Q: The target is a DUF533 domain-containing protein from Clostridium, possibly just one domain of it: MQINEILKTETAKRNFLMGLVFLAKVDGVVDETERTFFLNAASSLQLSSESVNEINSCWNKEVMPEINFDNKEEKLFFILQAVQLCSVDGGYTEKERLFIHELAKKLGLKSDSVEKIEAWVERGIQWQAEGNQLLKMEA

The starting binder is a nanobody, numbered sequentially along its chain: QVQLQESGGGLVQPGGSLRLSCAASGDIFNAKYMGWYRQSPGKQRELVATIIGRFLTFHVYSVKGRFTISRENAKNAWYLQMNSLKPEDTGVYYCHARLGRGRSSWGQGTQVTVSS

Predicted structure:
Amino acid sequence: MQINEILKTETAKRNFLMGLVFLAKVDGVVDETERTFFLNAASSLQLSSESVNEINSCWNKEVMPEINFDNKEEKLFFILQAVQLCSVDGGYTEKERLFIHELAKKLGLKSDSVEKIEAWVERGIQWQAEGNQLLKMEA
Amino acid sequence: QVQLQESGGGLVQPGGSLRLSCAASGDIFNAKYMGWYRQSPGKQRELVATIIGRFLTFHVYSVKGRFTISRENAKNAWYLQMNSLKPEDTGVYYCHARLGRGRSSWGQGTQVTVSS
């Protein structure tokens, strides 16, 4: 499922990237490679220079501006990608989880929906790890 | 630590195609960010394409529609498919992975030359 098929407006795409920037800041030291990756993402989506500047300014802000999306599918897509990003390096931290649950609440999503997304992501990680271990078993 | 090795570079005519591969040893499966960079003669290294997380892919505008970054978790590798190559695409191509807080790895680079 591609970003342009789900996020239809420039505002939705900007809010999506802004949300992910703040998520990246929750539990880590930000460096220039992360900034560069998100600038590339904004350029790839052909966002206006104003939207790019707004996204880039988020790296220096402590408080996330209010973001929203046009429909439930966009909101769920955002939360799905947020959980996946946080889970990649072996640690979906309590800080990241609380941040994501607060975002979902502000978007009007049920906590049950967020928990289903979290469970699905965890099963996927476990499924992949088990597959890798099968390649190492004695035959 | 993760070690990265590029392959697939070479000499190709304008309009041709190449597929670059980045093979990883170690725990690249959980890399948070992955990218391809290129360095043209006399220029600074520039980001060409990015994967954020597992599925979000982006390409710099100058290569959008011609290049496609992809990831193959089963082979612990990612790729850059380069089509409709132009002389300005000539350079050394590097793969890069960022695994977590402050940890990153670069490949050694593979030469791509687009010339008649």

Where does it sit?

A: On a mostly helical surface. The binder's Y33 and I52 lie against target F37 and F38, while its L56 and F58 meet a hydrophobic patch around target I3. Binder R98 forms salt bridges with target D31 and E34. All structures and outcomes here are computed rather than measured, with each change's effect inferred from a prediction of the interface. Every mutant is made from, and compared with, the best design so far, called the reference.

Q: Is the N30F, F58Y, R98K mutant predicted to be a poorer binder than the reference?

A: Yes, far poorer, with no reliable placement on the target. In the reference, CDR1's N30 touches target V88 and D89, and CDR2's F58 lies against target I3, A41 and L45. A hydroxyl may suit that greasy patch badly, and lysine may not reproduce the salt bridges of CDR3's R98, but no change can be singled out.

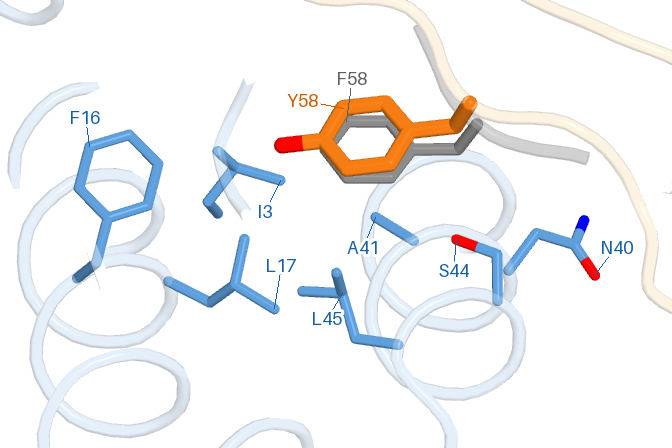
F58Y near target I3, A41 and L45, with the old side chain gray, the new one orange and target residues blue. Here and below, any dashes link polar atoms that lie close in one sampled model; the text counts only contacts that most of the models share.

Q: True or false: N30Q with Y33T would boost predicted affinity.

A: False; it drops sharply, and the binding position becomes uncertain. The binder's Y33, in CDR1, hydrogen-bonds to target E34 and rests against F37 and F38. Threonine is probably too short to do both, though the longer amide at binder position 30 may also matter.

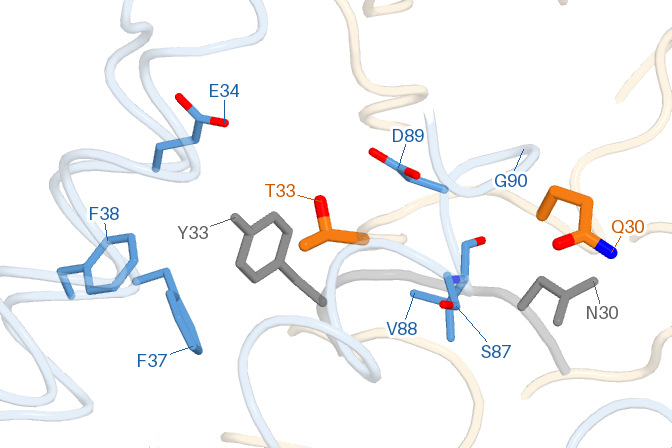
N30Q and Y33T, with target E34, F37, F38, V88 and D89.

Q: If we make K32L and R101K, do we lose predicted affinity?

A: Yes, a great deal, and no dependable complex emerges. CDR1's K32 lies along target L85 and V88, while CDR3's R101 only grazes target D27 and V29. Leucine looks reasonable beside hydrophobic residues, and lysine keeps the charge at 101, so these contacts don't explain the loss.

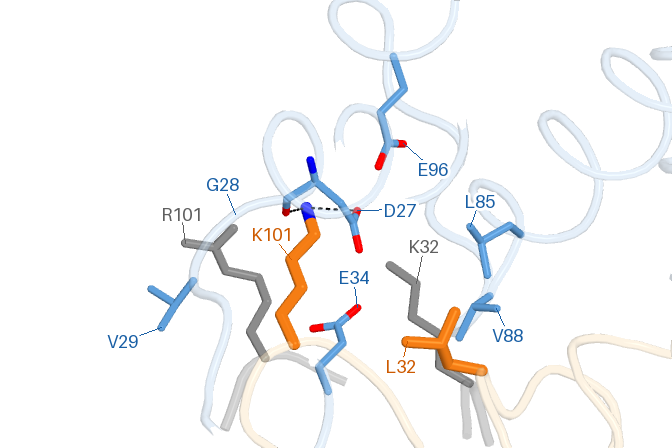
R101K and K32L, with target D27, V29, L85 and V88.

Q: Is the Y33I, R98F mutant expected to bind more poorly?

A: Yes, much more poorly. Binder I33 keeps contact with target F37 but loses F38 and the hydrogen bond to E34. Binder F98 touches target E34 but cannot form salt bridges. Stripping both polar groups from this acidic spot plausibly costs more than a new salt bridge from binder K32 to target D89 repays.

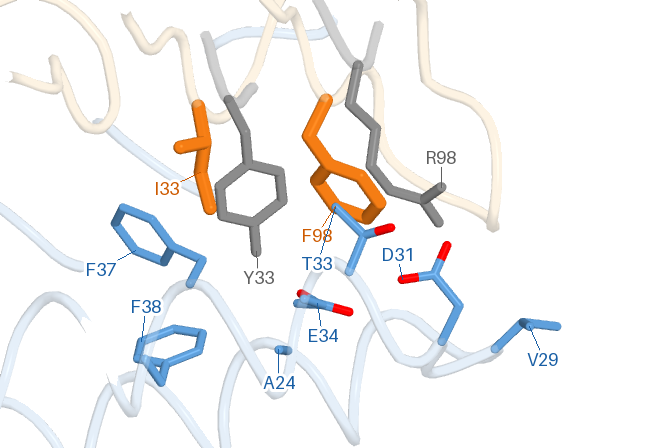
R98F and Y33I, with target D31, E34, F37 and F38.

Q: True or false: A31S with R101F would raise predicted affinity.

A: True, it goes up, and this mutant becomes the reference. Binder S31, in CDR1, only brushes target V88, as alanine did, and binder F101 has no consistent partner. Elsewhere, binder K32 gains contact with target C86 and D89 and a salt bridge to E96, while binder Y33 loses its hydrogen bond. Any benefit seems indirect.

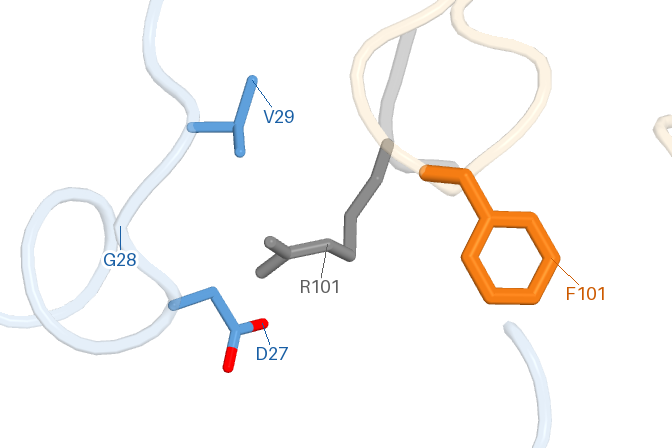
R101F, with target D27, G28 and V29.

Q: If we make I52V and H59T, does predicted affinity suffer?

A: Yes, heavily, leaving no trustworthy pose. Both are in CDR2, where I52 nestles against target F37, F38 and L85, and H59 only skims target N40 and S44. Losing a methyl group from a snug hydrophobic contact is a plausible cause, though untested alone.

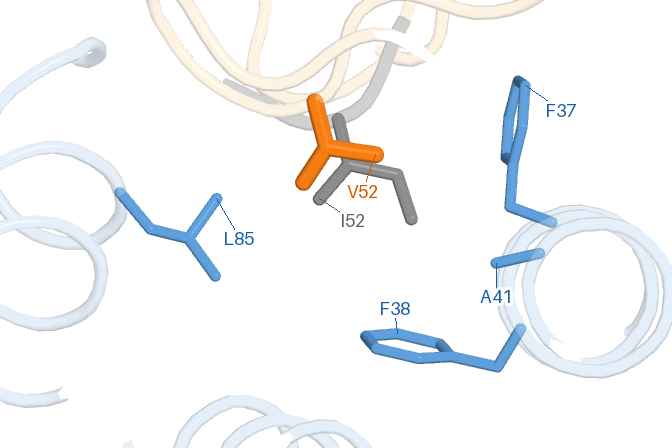
I52V, with target F37, F38 and L85.

Q: Is the G35L, F55H, R98S mutant a poorer binder in the predictions?

A: Yes, by a wide margin, and it cannot be placed with confidence. Leucine adds bulk where CDR1's G35 just reaches target F37, and histidine shrinks the CDR2 ring lying against target Q84. Serine gives up the charge and reach that binder R98 offers target D31 and E34. Any of these could contribute.

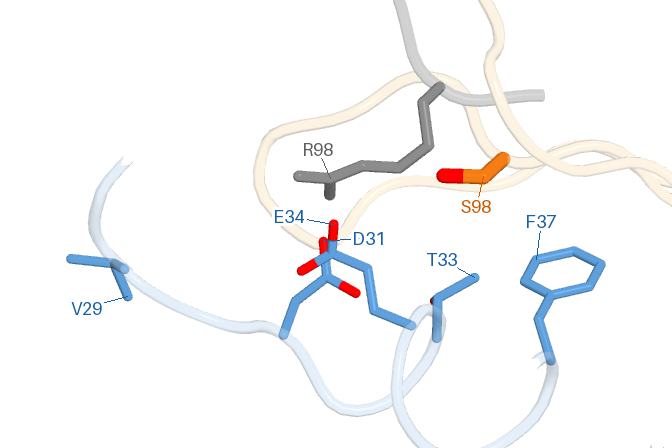
R98S, with target D31, T33 and E34.

Q: True or false: L56I, G102R and S104R would improve predicted affinity.

A: False; it falls steeply, and the pose is unresolved. Binder L56 fits against target I3, F16 and Q81, where isoleucine's earlier branch may sit badly. CDR3's G102 and S104 lie at the fringe near target D31. Arginines might seem suited to that acid, but could crowd or reshape the loop.

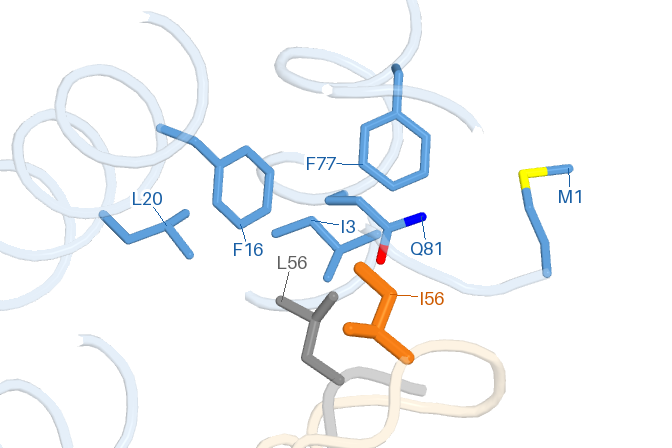
L56I, with target I3, F16 and Q81.

Q: If we make L56H and G102L, is affinity predicted to fall?

A: Yes, greatly, again without a credible complex. Histidine brings a polar ring to the hydrophobic patch at target I3 and F16, and leucine removes glycine's flexibility in CDR3. Both mutants altering binder L56 and G102 fare badly, so either position could be responsible.

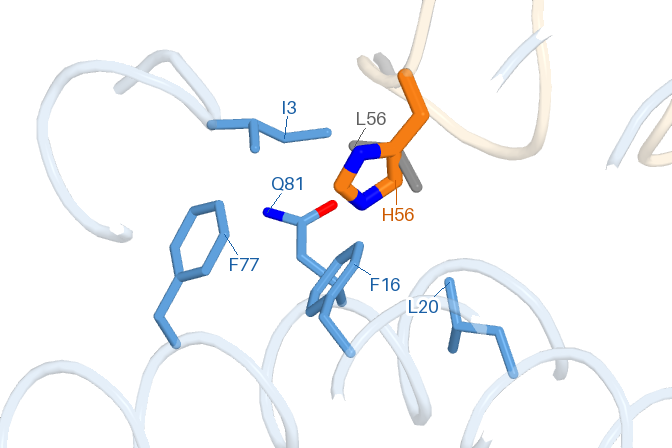
L56H laid onto the earlier design's pose, with target I3, F16 and Q81.

Q: Is the N30G, R98Y mutant predicted to be a poorer binder?

A: Yes, poorer. Binder N30 has a backbone hydrogen bond with target D89 in the reference, whereas G30 hardly reaches it. Binder Y98 stays against target T33 and E34 but trades the salt bridges for a hydrogen bond to D31. Binder Y33 regains its bond to target E34, yet binder K32 loses its bridge to E96. The exchange apparently leaves a deficit.

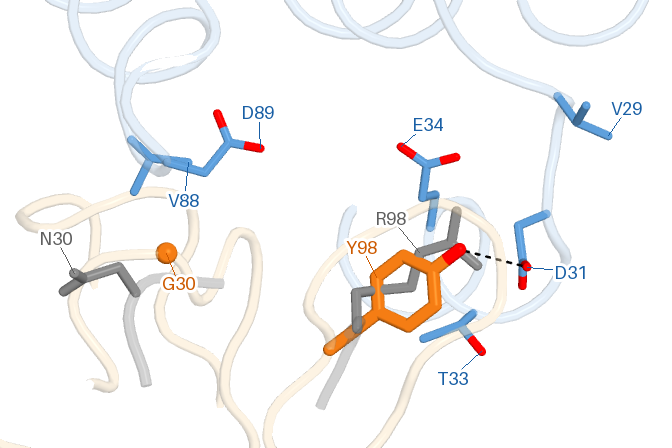
R98Y and N30G, with target D31, T33, E34, V88 and D89.

Q: True or false: N30G, R54W and R98Y would boost predicted affinity.

A: True, it rises, and all three changes enter the reference. In CDR2, R54 rests only against target V88. W54 spreads across target Q84, V88, W120, V121, G124 and I125, with a backbone hydrogen bond to Q84. The pose shifts, binder F29 meets target I125 and Q128, and binder Y98 hydrogen-bonds to both target D31 and E34.

Only R54W separates this mutant from the previous one, so it earns the credit in this setting, probably because its broad ring covers a largely hydrophobic surface.

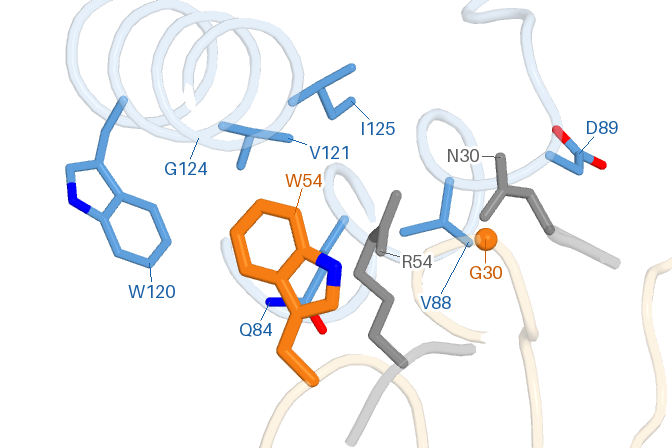
R54W and N30G, with target Q84, V88, D89, W120, V121 and I125.

Q: If we make F29L and T57Y, do we lose predicted affinity?

A: Yes, it falls. CDR1's F29 leans on target I125 and Q128, whereas leucine loses I125 and only grazes Q128. In CDR2, Y57 keeps the backbone pairing with target M1 and I3 and touches M1 and Q2, but lacks threonine's side-chain hydrogen bond to the M1 backbone. Either loss could matter.

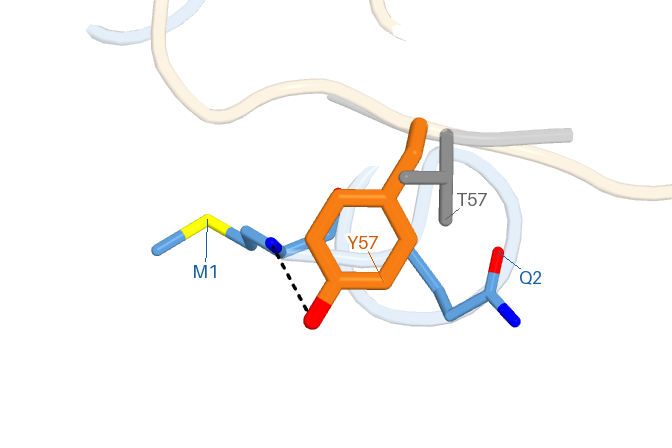
T57Y, with target M1 and Q2.

Q: Is the H59S, F101R mutant expected to be a poorer binder?

A: No, a better one, and it becomes the reference. Binder S59, like histidine, makes only glancing contact with target S44. Binder F101, by now against target D89, reverts to arginine, which hovers near target D31, D89 and G91. Positive charge may suit that acidic rim, though no salt bridge appears. Binder Y33 also gains target L85, and binder I52 a backbone hydrogen bond to target Q81. Neither change is isolated.

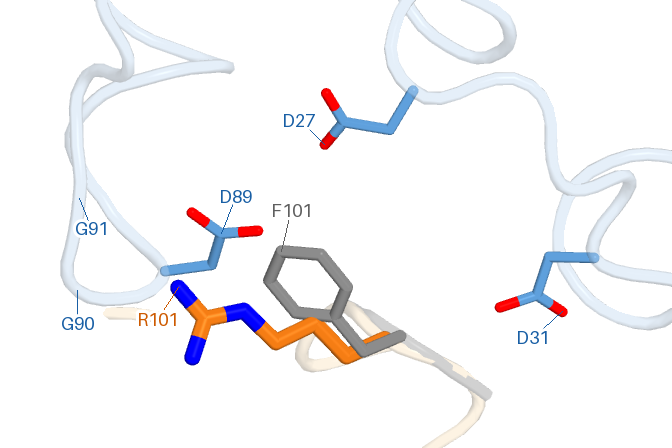
F101R, with target D31, D89 and G91.

Q: True or false: T50V, W54N and L56S would increase predicted affinity.

A: False; it plunges, and the pose moves. In CDR2, V50 touches target F37 just as threonine did, but N54 retains only target V88 from tryptophan's patch. Binder S56 exchanges leucine's contacts with target I3, F16 and F77 for a hydrogen bond to Q81. Small polar residues likely leave both hydrophobic patches poorly covered.

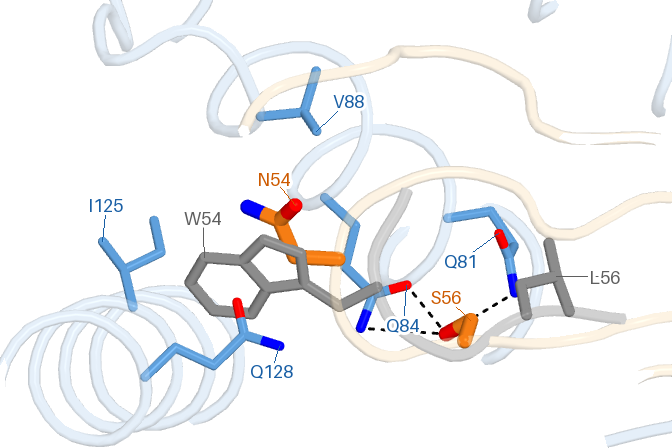
W54N and L56S, with the old binder laid onto the new pose, near target Q81, Q84, V88 and I125.

Q: If we make G30N and W54R, does predicted affinity go down?

A: Yes, a long way. Binder N30 merely brushes target V88. Binder R54 hydrogen-bonds to target Q84 and S87 and touches V88 and I125, but abandons W120, V121 and G124. Although two changes are involved, this fits the earlier comparison, suggesting that extra hydrogen bonds cannot replace tryptophan's coverage.

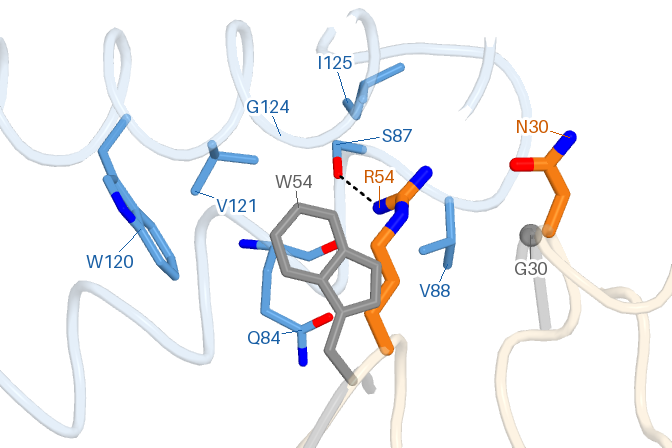
W54R and G30N, with target Q84, S87, V88, W120, V121 and I125.

Q: Which design comes out best overall?

A: The one carrying N30G, A31S, R54W, H59S and R98Y, with position 101 back to arginine. It is predicted to bind far better than the start, through a confidently modelled interface.

Its sequence is: QVQLQESGGGLVQPGGSLRLSCAASGDIFGSKYMGWYRQSPGKQRELVATIIGWFLTFSVYSVKGRFTISRENAKNAWYLQMNSLKPEDTGVYYCHAYLGRGRSSWGQGTQVTVSS

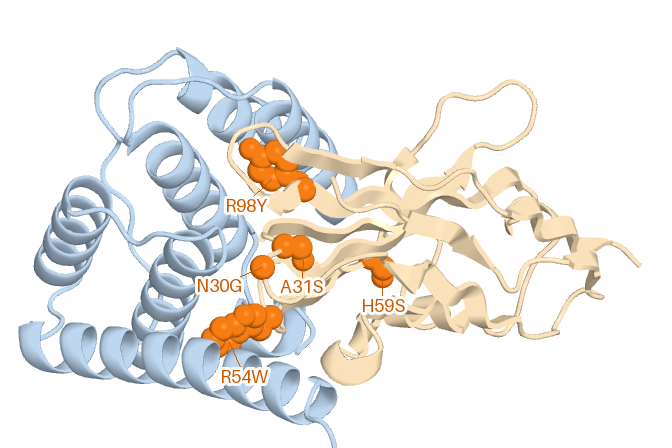
The whole final complex, with the target pale blue, the binder pale orange and side chains that differ from the start as orange spheres.

Q: What does this target want from a binder?

A: The predictions favor hydrophobic coverage, chiefly from CDR2. The clearest case is tryptophan at binder position 54, against target V88, W120, V121 and I125, with binder F29 beside it. The best design also keeps L56 and F58 around target I3, I52 against target F37 and L85, and T57 paired with the target's N-terminal backbone.

At target D31 and E34, they favor long hydrogen-bond donors: tyrosine at binder position 33, and arginine or tyrosine at 98, the latter coming out ahead only in designs with W54.

They disfavor shrinking the hydrophobic anchors or making them polar, removing the donors, and adding bulk at binder G102. Those warnings rest on combined changes, so each is less certain than the preference for W54.